# Mutating a minibinder against an Immunity protein 40 domain-containing protein

The target is an Immunity protein 40 domain-containing protein from Chlamydiota, possibly a single domain of it.

Target sequence: MLKQKIKEKIIQKAISLEKYGINDLAWSKEDAKSLINAIMKDEIGILGGDVYKLTLNRLEPLCDNWSCEPIGTGSEEEYYSKSKSESLKYIENYPIQSGEEILFSITFTEKIG

Starting binder: VKFSPEVQNRYLTHLYPVTKKALDYDPNLSPEERAGAREALREYEEEMIALGFDEELAEVRRQ

Folding the sequences together gives this model.
């Protein structure tokens, strides 16, 4: 129950990229980490993600991204856990300069919310 | 582990724009890397069509 309320709040904090022509949602570094932690025990995996830089009213697509291949992993449970751990590591280690607004989009194995 | 066609399609909808972005914006791709990326996009398109996700393919191509 408490984790579900946290998850719902973080999903509502997503920034829609539709005004920039991208049919996706994105989160700040802190919100993306909180979302992944909130779903850590859920049967949901992360297939990968993309990184964007928001400057003024422009979204800059960076060539930075990560992927968690769904094939070749042991059990689904192992994939769910490993893919979330790898994603947290990528986001945690992503370098953000002072004053930069970096957003992360995340592709899940199923719709979240 | 094998995932459903829907999960595979979601993976492809992640890979396609990432690969296209590299073609569009990465100035350091060699001709060989560019050719490989173009081939990858064709393979992703073929797989999405084979899985029956033509509308999703059209959407990612517009981005």

All structures and binding outcomes here are computed by a model, and none is measured.

## Step 1: Phe3 to Tyr

Where does the binder with Phe3 to Tyr land relative to the template, the best design so far?

Prediction: Far below it. Phe3, in the binder's opening loop, rests against the target's Pro70, Glu76 and Tyr79. With Tyr, no reliable complex emerges. The added hydroxyl may lack room or a hydrogen-bonding partner there.

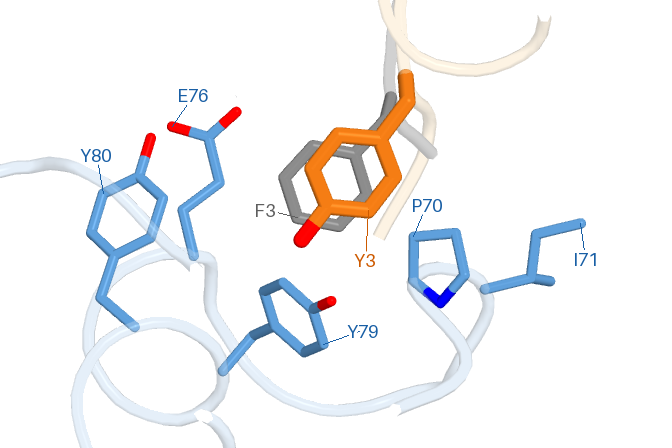
Phe3 to Tyr near the target's Pro70, Glu76 and Tyr79, with the old side chain gray, the new one orange and target residues blue. Only one of the repeated predictions is pictured each time, with dashes for its possible hydrogen bonds; the text counts only contacts that most of the models share.

## Step 2: Asn9 to Phe

Which direction does affinity move with Asn9 to Phe?

Prediction: Upward. Neither residue at this position in the binder's first helix holds a lasting contact with the target. Elsewhere, binder Val1 gains contact with target Pro70 and Tyr79, while binder Arg10 leaves target Thr109 and binder Tyr11 leaves target Glu69. Any benefit is presumably indirect. Phe9 joins the template.

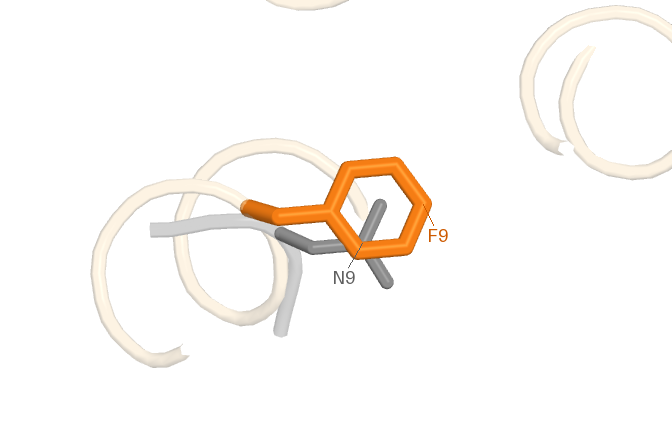
Asn9 to Phe, with no target residue near enough to draw.

## Step 3: Lys21 to His

What does Lys21 to His do to affinity?

Prediction: Reduces it sharply. Lys21, on the first helix, forms a salt bridge with the target's Asp50 and lies against its Pro61. The variant has no dependable binding pose. His is shorter and mostly uncharged, so it probably cannot reproduce that bridge.

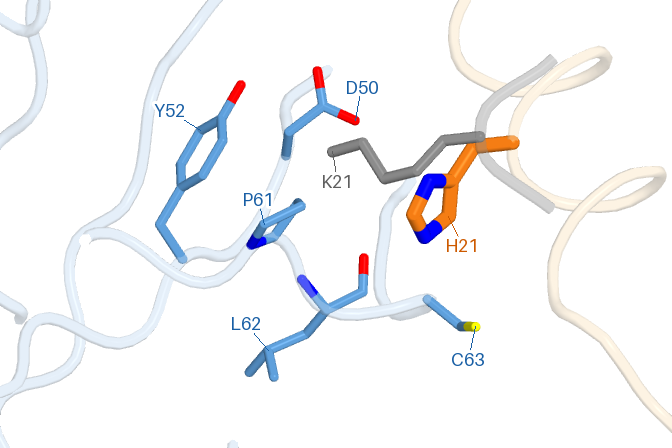
Lys21 to His beside the target's Asp50, Tyr52 and Pro61.

## Step 4: Phe3 to Ser and Tyr25 to Glu

How does the variant with Phe3 to Ser and Tyr25 to Glu compare with the template?

Prediction: It falls far below. In the template, Phe3 meets the target's Leu47, Pro70 and Tyr79, and Tyr25 covers its Pro61. The model cannot place the variant with confidence. Aromatic rings suit the nonpolar faces of prolines, and losing either ring could be responsible.

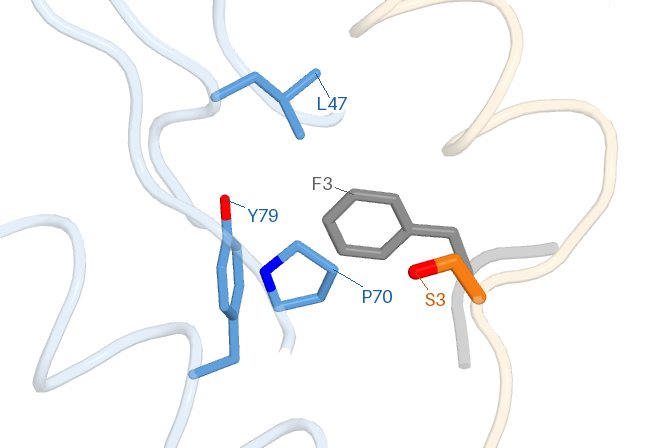
Phe3 to Ser, overlaid on the earlier design's pose, with the target's Leu47, Pro70 and Tyr79.

## Step 5: Arg10 to Phe and Lys21 to Glu

Which way does affinity go with Arg10 to Phe and Lys21 to Glu?

Prediction: Steeply downward. Arg10, on the first helix, hydrogen-bonds to the backbone of the target's Phe108 and lies along its Glu110. Phe cannot donate that bond, and Glu21 would put a negative charge where Lys pairs with target Asp50. No credible pose results, and either mutation could explain it.

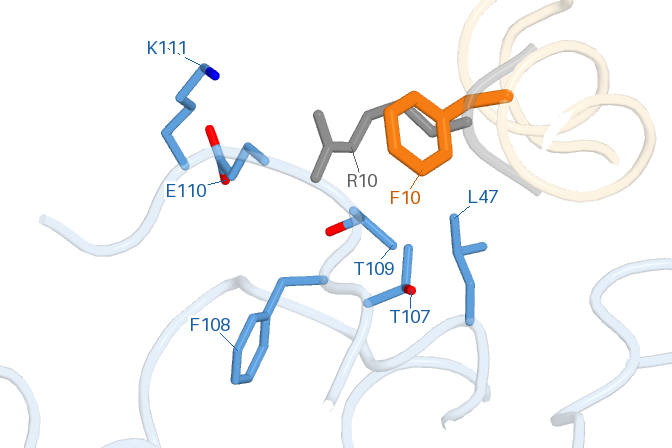
Arg10 to Phe near the target's Phe108, Thr109 and Glu110.

## Step 6: Val18 to Ile

What effect does Val18 to Ile have on affinity?

Prediction: It raises it. Both side chains reach from the first helix to the target's Asn65, so the partner is unchanged. Ile keeps the branched shape of Val and adds a carbon, which may fill the space more snugly. Ile18 is carried forward.

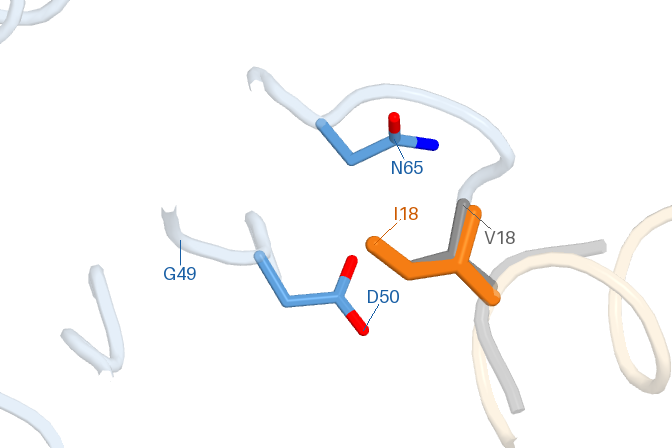
Val18 to Ile beside the target's Gly49, Asp50 and Asn65.

## Step 7: Lys21 to His

With Ile18 in place, where does Lys21 to His land relative to the template?

Prediction: Far below it. His21 touches the target's Cys63, giving up both the salt bridge to Asp50 and the contact with Pro61. Binder Val1 also loses its backbone hydrogen bonds to target Pro70 and Thr73. In this setting, the ring seems unable to replace what Lys provides.

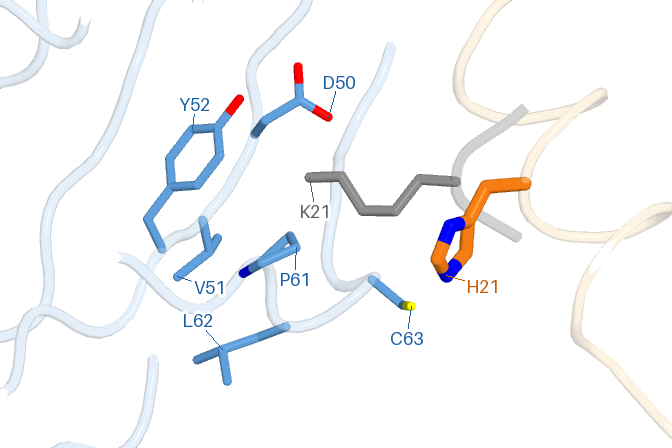
Lys21 to His with the target's Asp50, Pro61 and Cys63.

## Step 8: Phe3 to Ile and His14 to Trp

Which direction does affinity move with Phe3 to Ile and His14 to Trp?

Prediction: Far downward. His14, midway along the first helix, sits against the target's Gly48, Gly49 and Thr107 and hydrogen-bonds to its Ser67 and Trp66 backbone. The variant yields no trustworthy complex. Trp may be too bulky for so close a fit, though Ile3 also removes the ring beside target Pro70 and Tyr79.

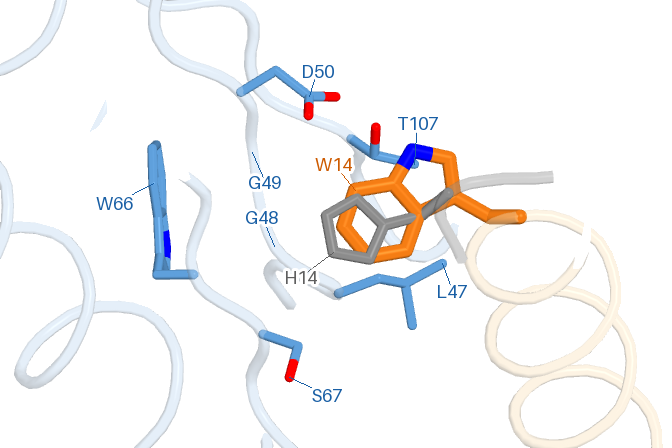
His14 to Trp among the target's Gly48, Gly49, Trp66, Ser67 and Thr107.

## Step 9: Arg10 to Lys

What does Arg10 to Lys do to affinity?

Prediction: Reduces it greatly. Lys10 only grazes the target's Leu47 and the stretch from Thr107 to Lys111, and the hydrogen bond to the Phe108 backbone disappears. Since the positive charge is retained, the site appears to need the reach and flat, hydrogen-donating guanidinium group of Arg.

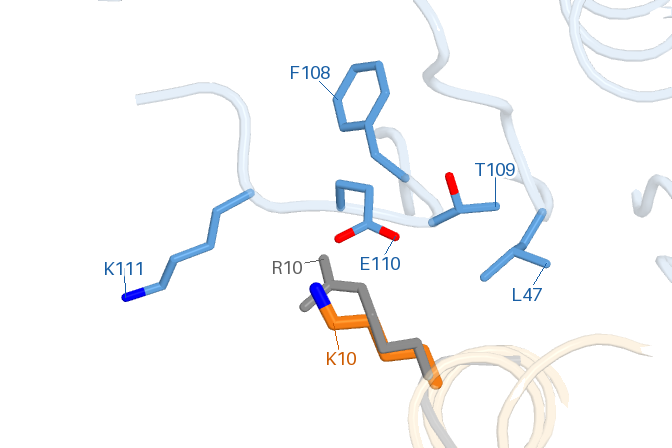
Arg10 to Lys near the target's Leu47, Phe108 and Glu110.

## Step 10: Tyr11 to Glu and Glu59 to Asp

Where do Tyr11 to Glu and Glu59 to Asp leave the binder relative to the template?

Prediction: Far below it. Tyr11, on the first helix, leans on the target's Leu47, whereas Glu59, on the third, merely brushes its Asn23. No convincing pose is found. A carboxylate beside nonpolar Leu47 is the likelier problem, but the mutations are not tested separately.

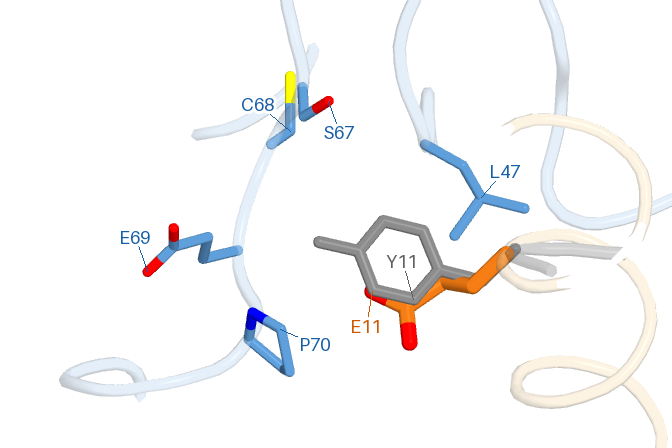
Tyr11 to Glu, overlaid on the earlier design's pose, with the target's Leu47, Glu69 and Pro70.

## Step 11: Val7 to Gln and Arg10 to Tyr

Which way do Val7 to Gln and Arg10 to Tyr move affinity?

Prediction: Sharply downward. Val7 makes a compact contact from the first helix to the target's Thr109, near the bond between binder Arg10 and target Phe108. The variant's placement is too uncertain to read. Losing Arg is costly in step 9, and the longer, polar Gln may add to the damage.

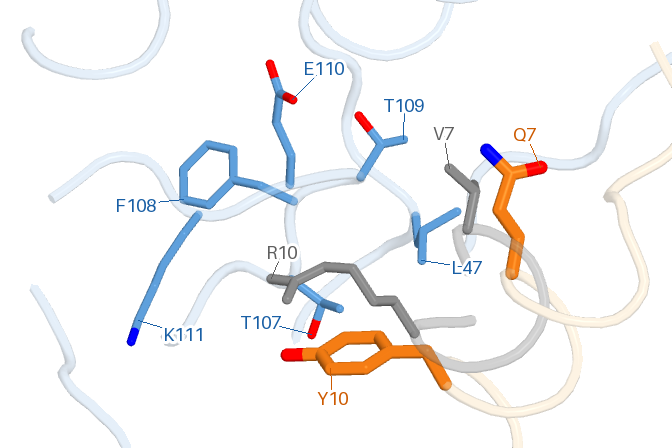
Val7 to Gln and Arg10 to Tyr near the target's Phe108, Thr109 and Glu110.

## Step 12: Ile18 to Thr and Lys21 to Trp

What happens to affinity with Ile18 to Thr and Lys21 to Trp?

Prediction: It drops a long way. Thr offers less nonpolar surface to the target's Asn65, and bulky Trp cannot form the salt bridge with its Asp50. Without a reliable modelled complex, these remain possible causes, with neither singled out.

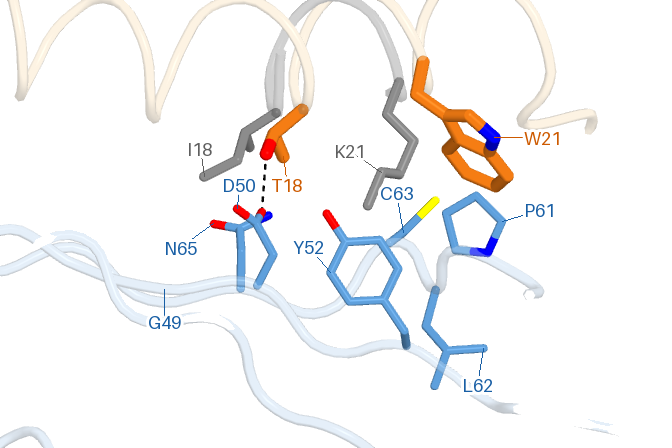
Ile18 to Thr and Lys21 to Trp beside the target's Asp50, Pro61 and Asn65.

## Step 13: Lys21 to Ile

Where does the Lys21 to Ile variant stand against the template?

Prediction: Far below it. Ile21 makes only glancing contact with the target's Pro61 and offers nothing to its Asp50. Binder Val1 also slips off target Pro70 and Tyr79. A purely nonpolar side chain seems inadequate here, probably because the aspartate needs a polar partner.

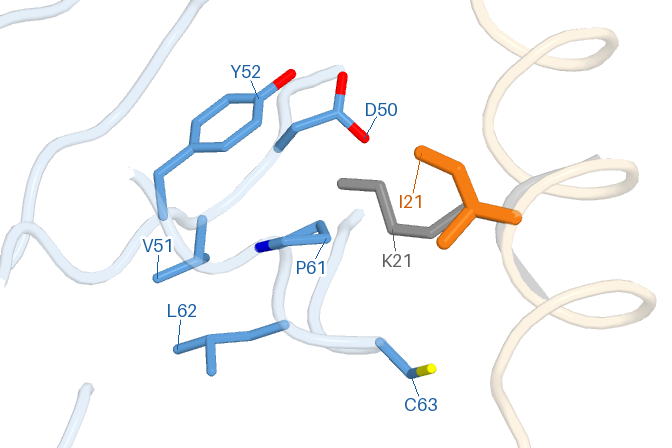
Lys21 to Ile with the target's Asp50, Tyr52 and Pro61.

## Step 14: Tyr11 to Met and Ile18 to Leu

Which direction does affinity take with Tyr11 to Met and Ile18 to Leu?

Prediction: Steeply downward. The template's Tyr11 meets target Leu47 and its Ile18 meets target Asn65, but the variant finds no dependable pose. Both replacements are hydrophobic, which suggests that shape matters at one or both positions: Met has no ring, and Leu branches farther from the backbone.

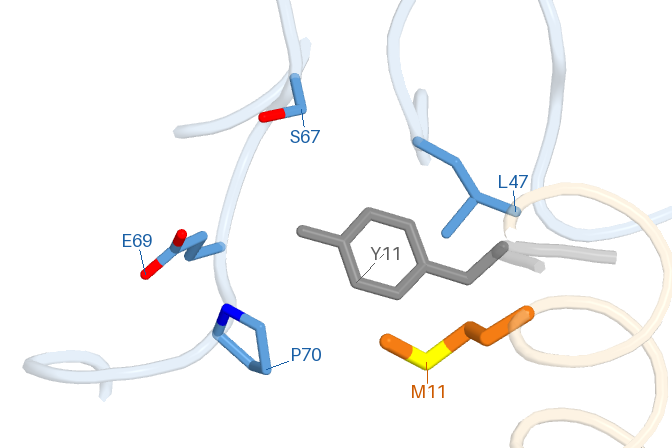
Tyr11 to Met near the target's Leu47, Glu69 and Pro70.

## Step 15: Ile18 to Ser and Gln63 to Trp

What do Ile18 to Ser and Gln63 to Trp do to affinity?

Prediction: Reduce it. Ser18 trades contact with the target's Asn65 for a hydrogen bond to its Asp50. At the binder's tail, Gln63 skims target Gly21, Ile22 and Asn23, while Trp63 keeps no steady contact. The new bond may not repay the lost packing, although Trp could share the blame.

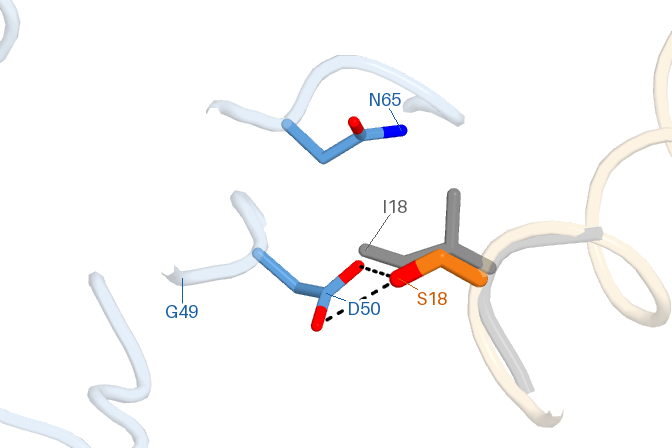
Ile18 to Ser beside the target's Gly49, Asp50 and Asn65.

## Step 16: Val1 to Ala and Phe3 to Leu

Where does the variant with Val1 to Ala and Phe3 to Leu land relative to the template?

Prediction: About on par. The backbone hydrogen bonds of binder residue 1 shift from the target's Pro70 and Thr73 to its Gly72 and Gly74. Leu3 keeps target Pro70 and Tyr79, exchanging Leu47 for Glu76. The loop seems adaptable, and position 3 evidently need not be aromatic. The template stays unchanged.

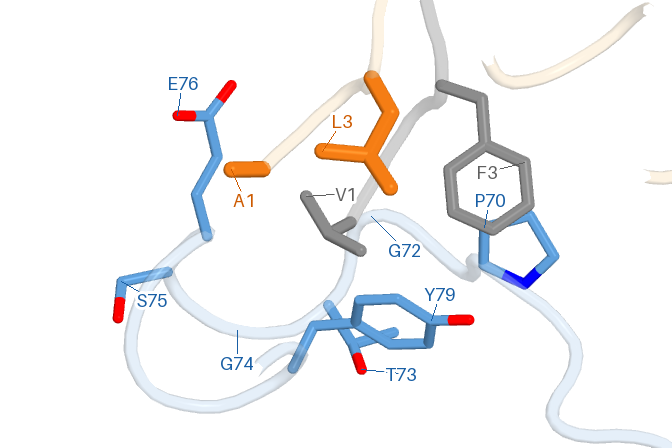
Val1 to Ala and Phe3 to Leu near the target's Pro70, Gly72, Gly74 and Tyr79.

## Step 17: Pro17 to Leu and Lys21 to His

Which direction does affinity move with Pro17 to Leu and Lys21 to His?

Prediction: Upward. Neither Pro17 nor Leu17 steadily contacts the target. In place of the Lys salt bridge, His21 now hydrogen-bonds to target Asp50 and nestles against Tyr52 and Pro61. His alone fares badly on this same template in step 7, so Leu17 changes how it performs. Proline distorts helices, and removing it may let the first helix aim the ring at Asp50. Leu17 is not tested alone, so whether His improves on Lys remains open. Both mutations enter the template.

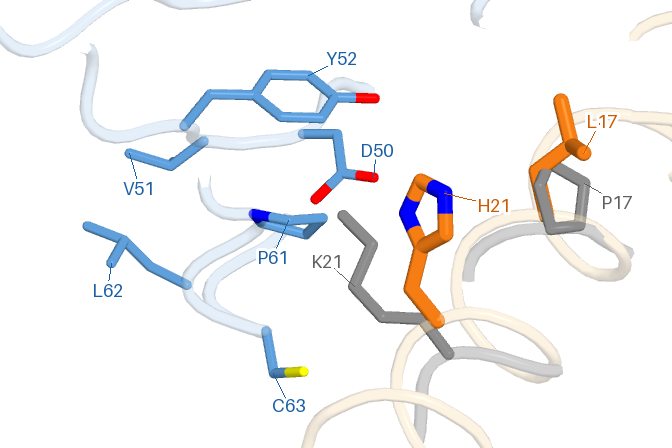
Pro17 to Leu and Lys21 to His, with the target's Asp50, Tyr52 and Pro61.

## Step 18: Ile18 to Ala and Tyr25 to Met

How do Ile18 to Ala and Tyr25 to Met affect affinity?

Prediction: They reduce it greatly. Ile18 fits against the target's Asp50 and Asn65, which Ala scarcely reaches, and Met25 loses the hold Tyr has on target Pro61. Between them, binder His21 lets go of target Asp50 and Tyr52. This suggests that one or both neighbors help to seat the histidine.

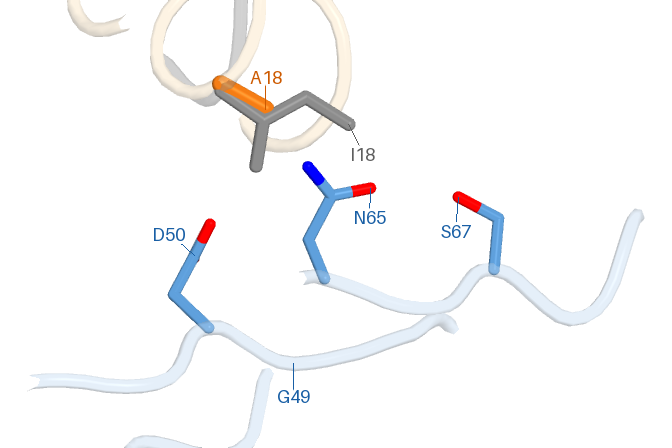
Ile18 to Ala beside the target's Asp50 and Asn65.

## Step 19: Val1 to Asp and Asp26 to Asn

Where do Val1 to Asp and Asp26 to Asn put the binder relative to the template?

Prediction: Above it. Val1 bonds through its backbone to the target's Gly72 and touches its Ser75 and Glu76, whereas Asp1 only brushes Gly72. Binder residue 26, in the loop after the first helix, grazes target Cys63 before and after. The contacts do not explain the gain, and neither mutation can be credited alone. Both are kept.

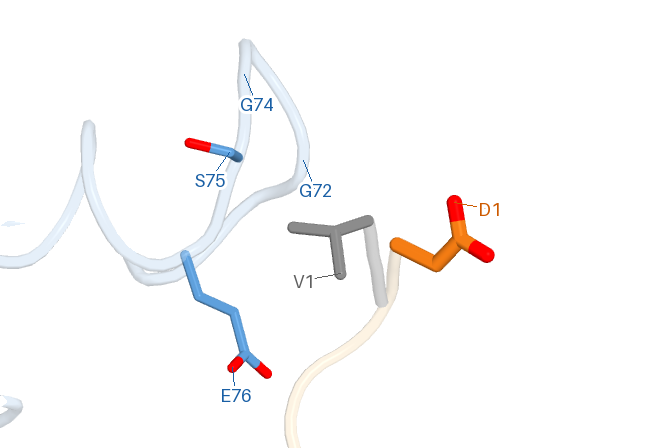
Val1 to Asp near the target's Gly72, Ser75 and Glu76.

## The resulting design

The best design overall is that of step 19, carrying Val1 to Asp, Asn9 to Phe, Pro17 to Leu, Val18 to Ile, Lys21 to His and Asp26 to Asn. It is predicted to bind far better than the starting binder, with a confidently modelled interface.

Final binder: DKFSPEVQFRYLTHLYLITKHALDYNPNLSPEERAGAREALREYEEEMIALGFDEELAEVRRQ

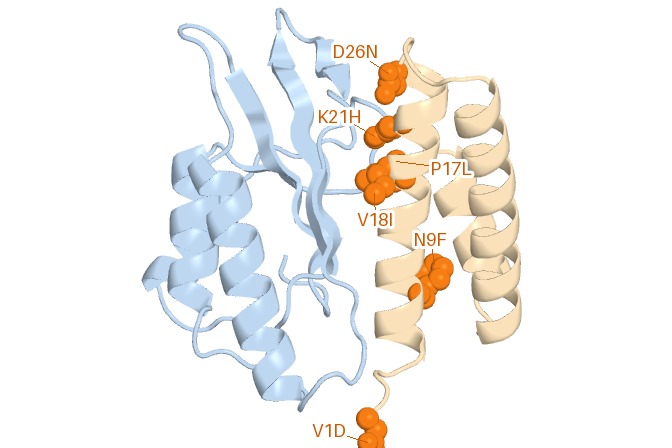
The whole final complex, with the target pale blue, the binder pale orange and side chains that differ from the start as orange spheres.

## What this target wants from a binder

The predictions favor an interface carried by the binder's first helix and the loop before it. Position 3 suits a nonpolar Phe, or Leu in the company of Ala1, against target Pro70 and Tyr79. Val7 and Tyr11 extend that packing to target Thr109 and Leu47. Position 10 calls for Arg, bonding to the target's Phe108 backbone, and compact His14 fits over target Gly48 and Gly49 while bonding to Trp66 and Ser67.

Farther along, the predictions favor Ile18 against target Asn65, Tyr25 on target Pro61, and a polar partner for target Asp50 at position 21: Lys, or His when Leu replaces Pro17. Phe9 also helps without a steady contact of its own.

They disfavor Tyr at 3, Lys at 10, Ile at 21, and His21 alongside Pro17. Replacing Val7, Tyr11, His14 or Tyr25, or shrinking Ile18, also looks unpromising, though that evidence comes only from paired mutations.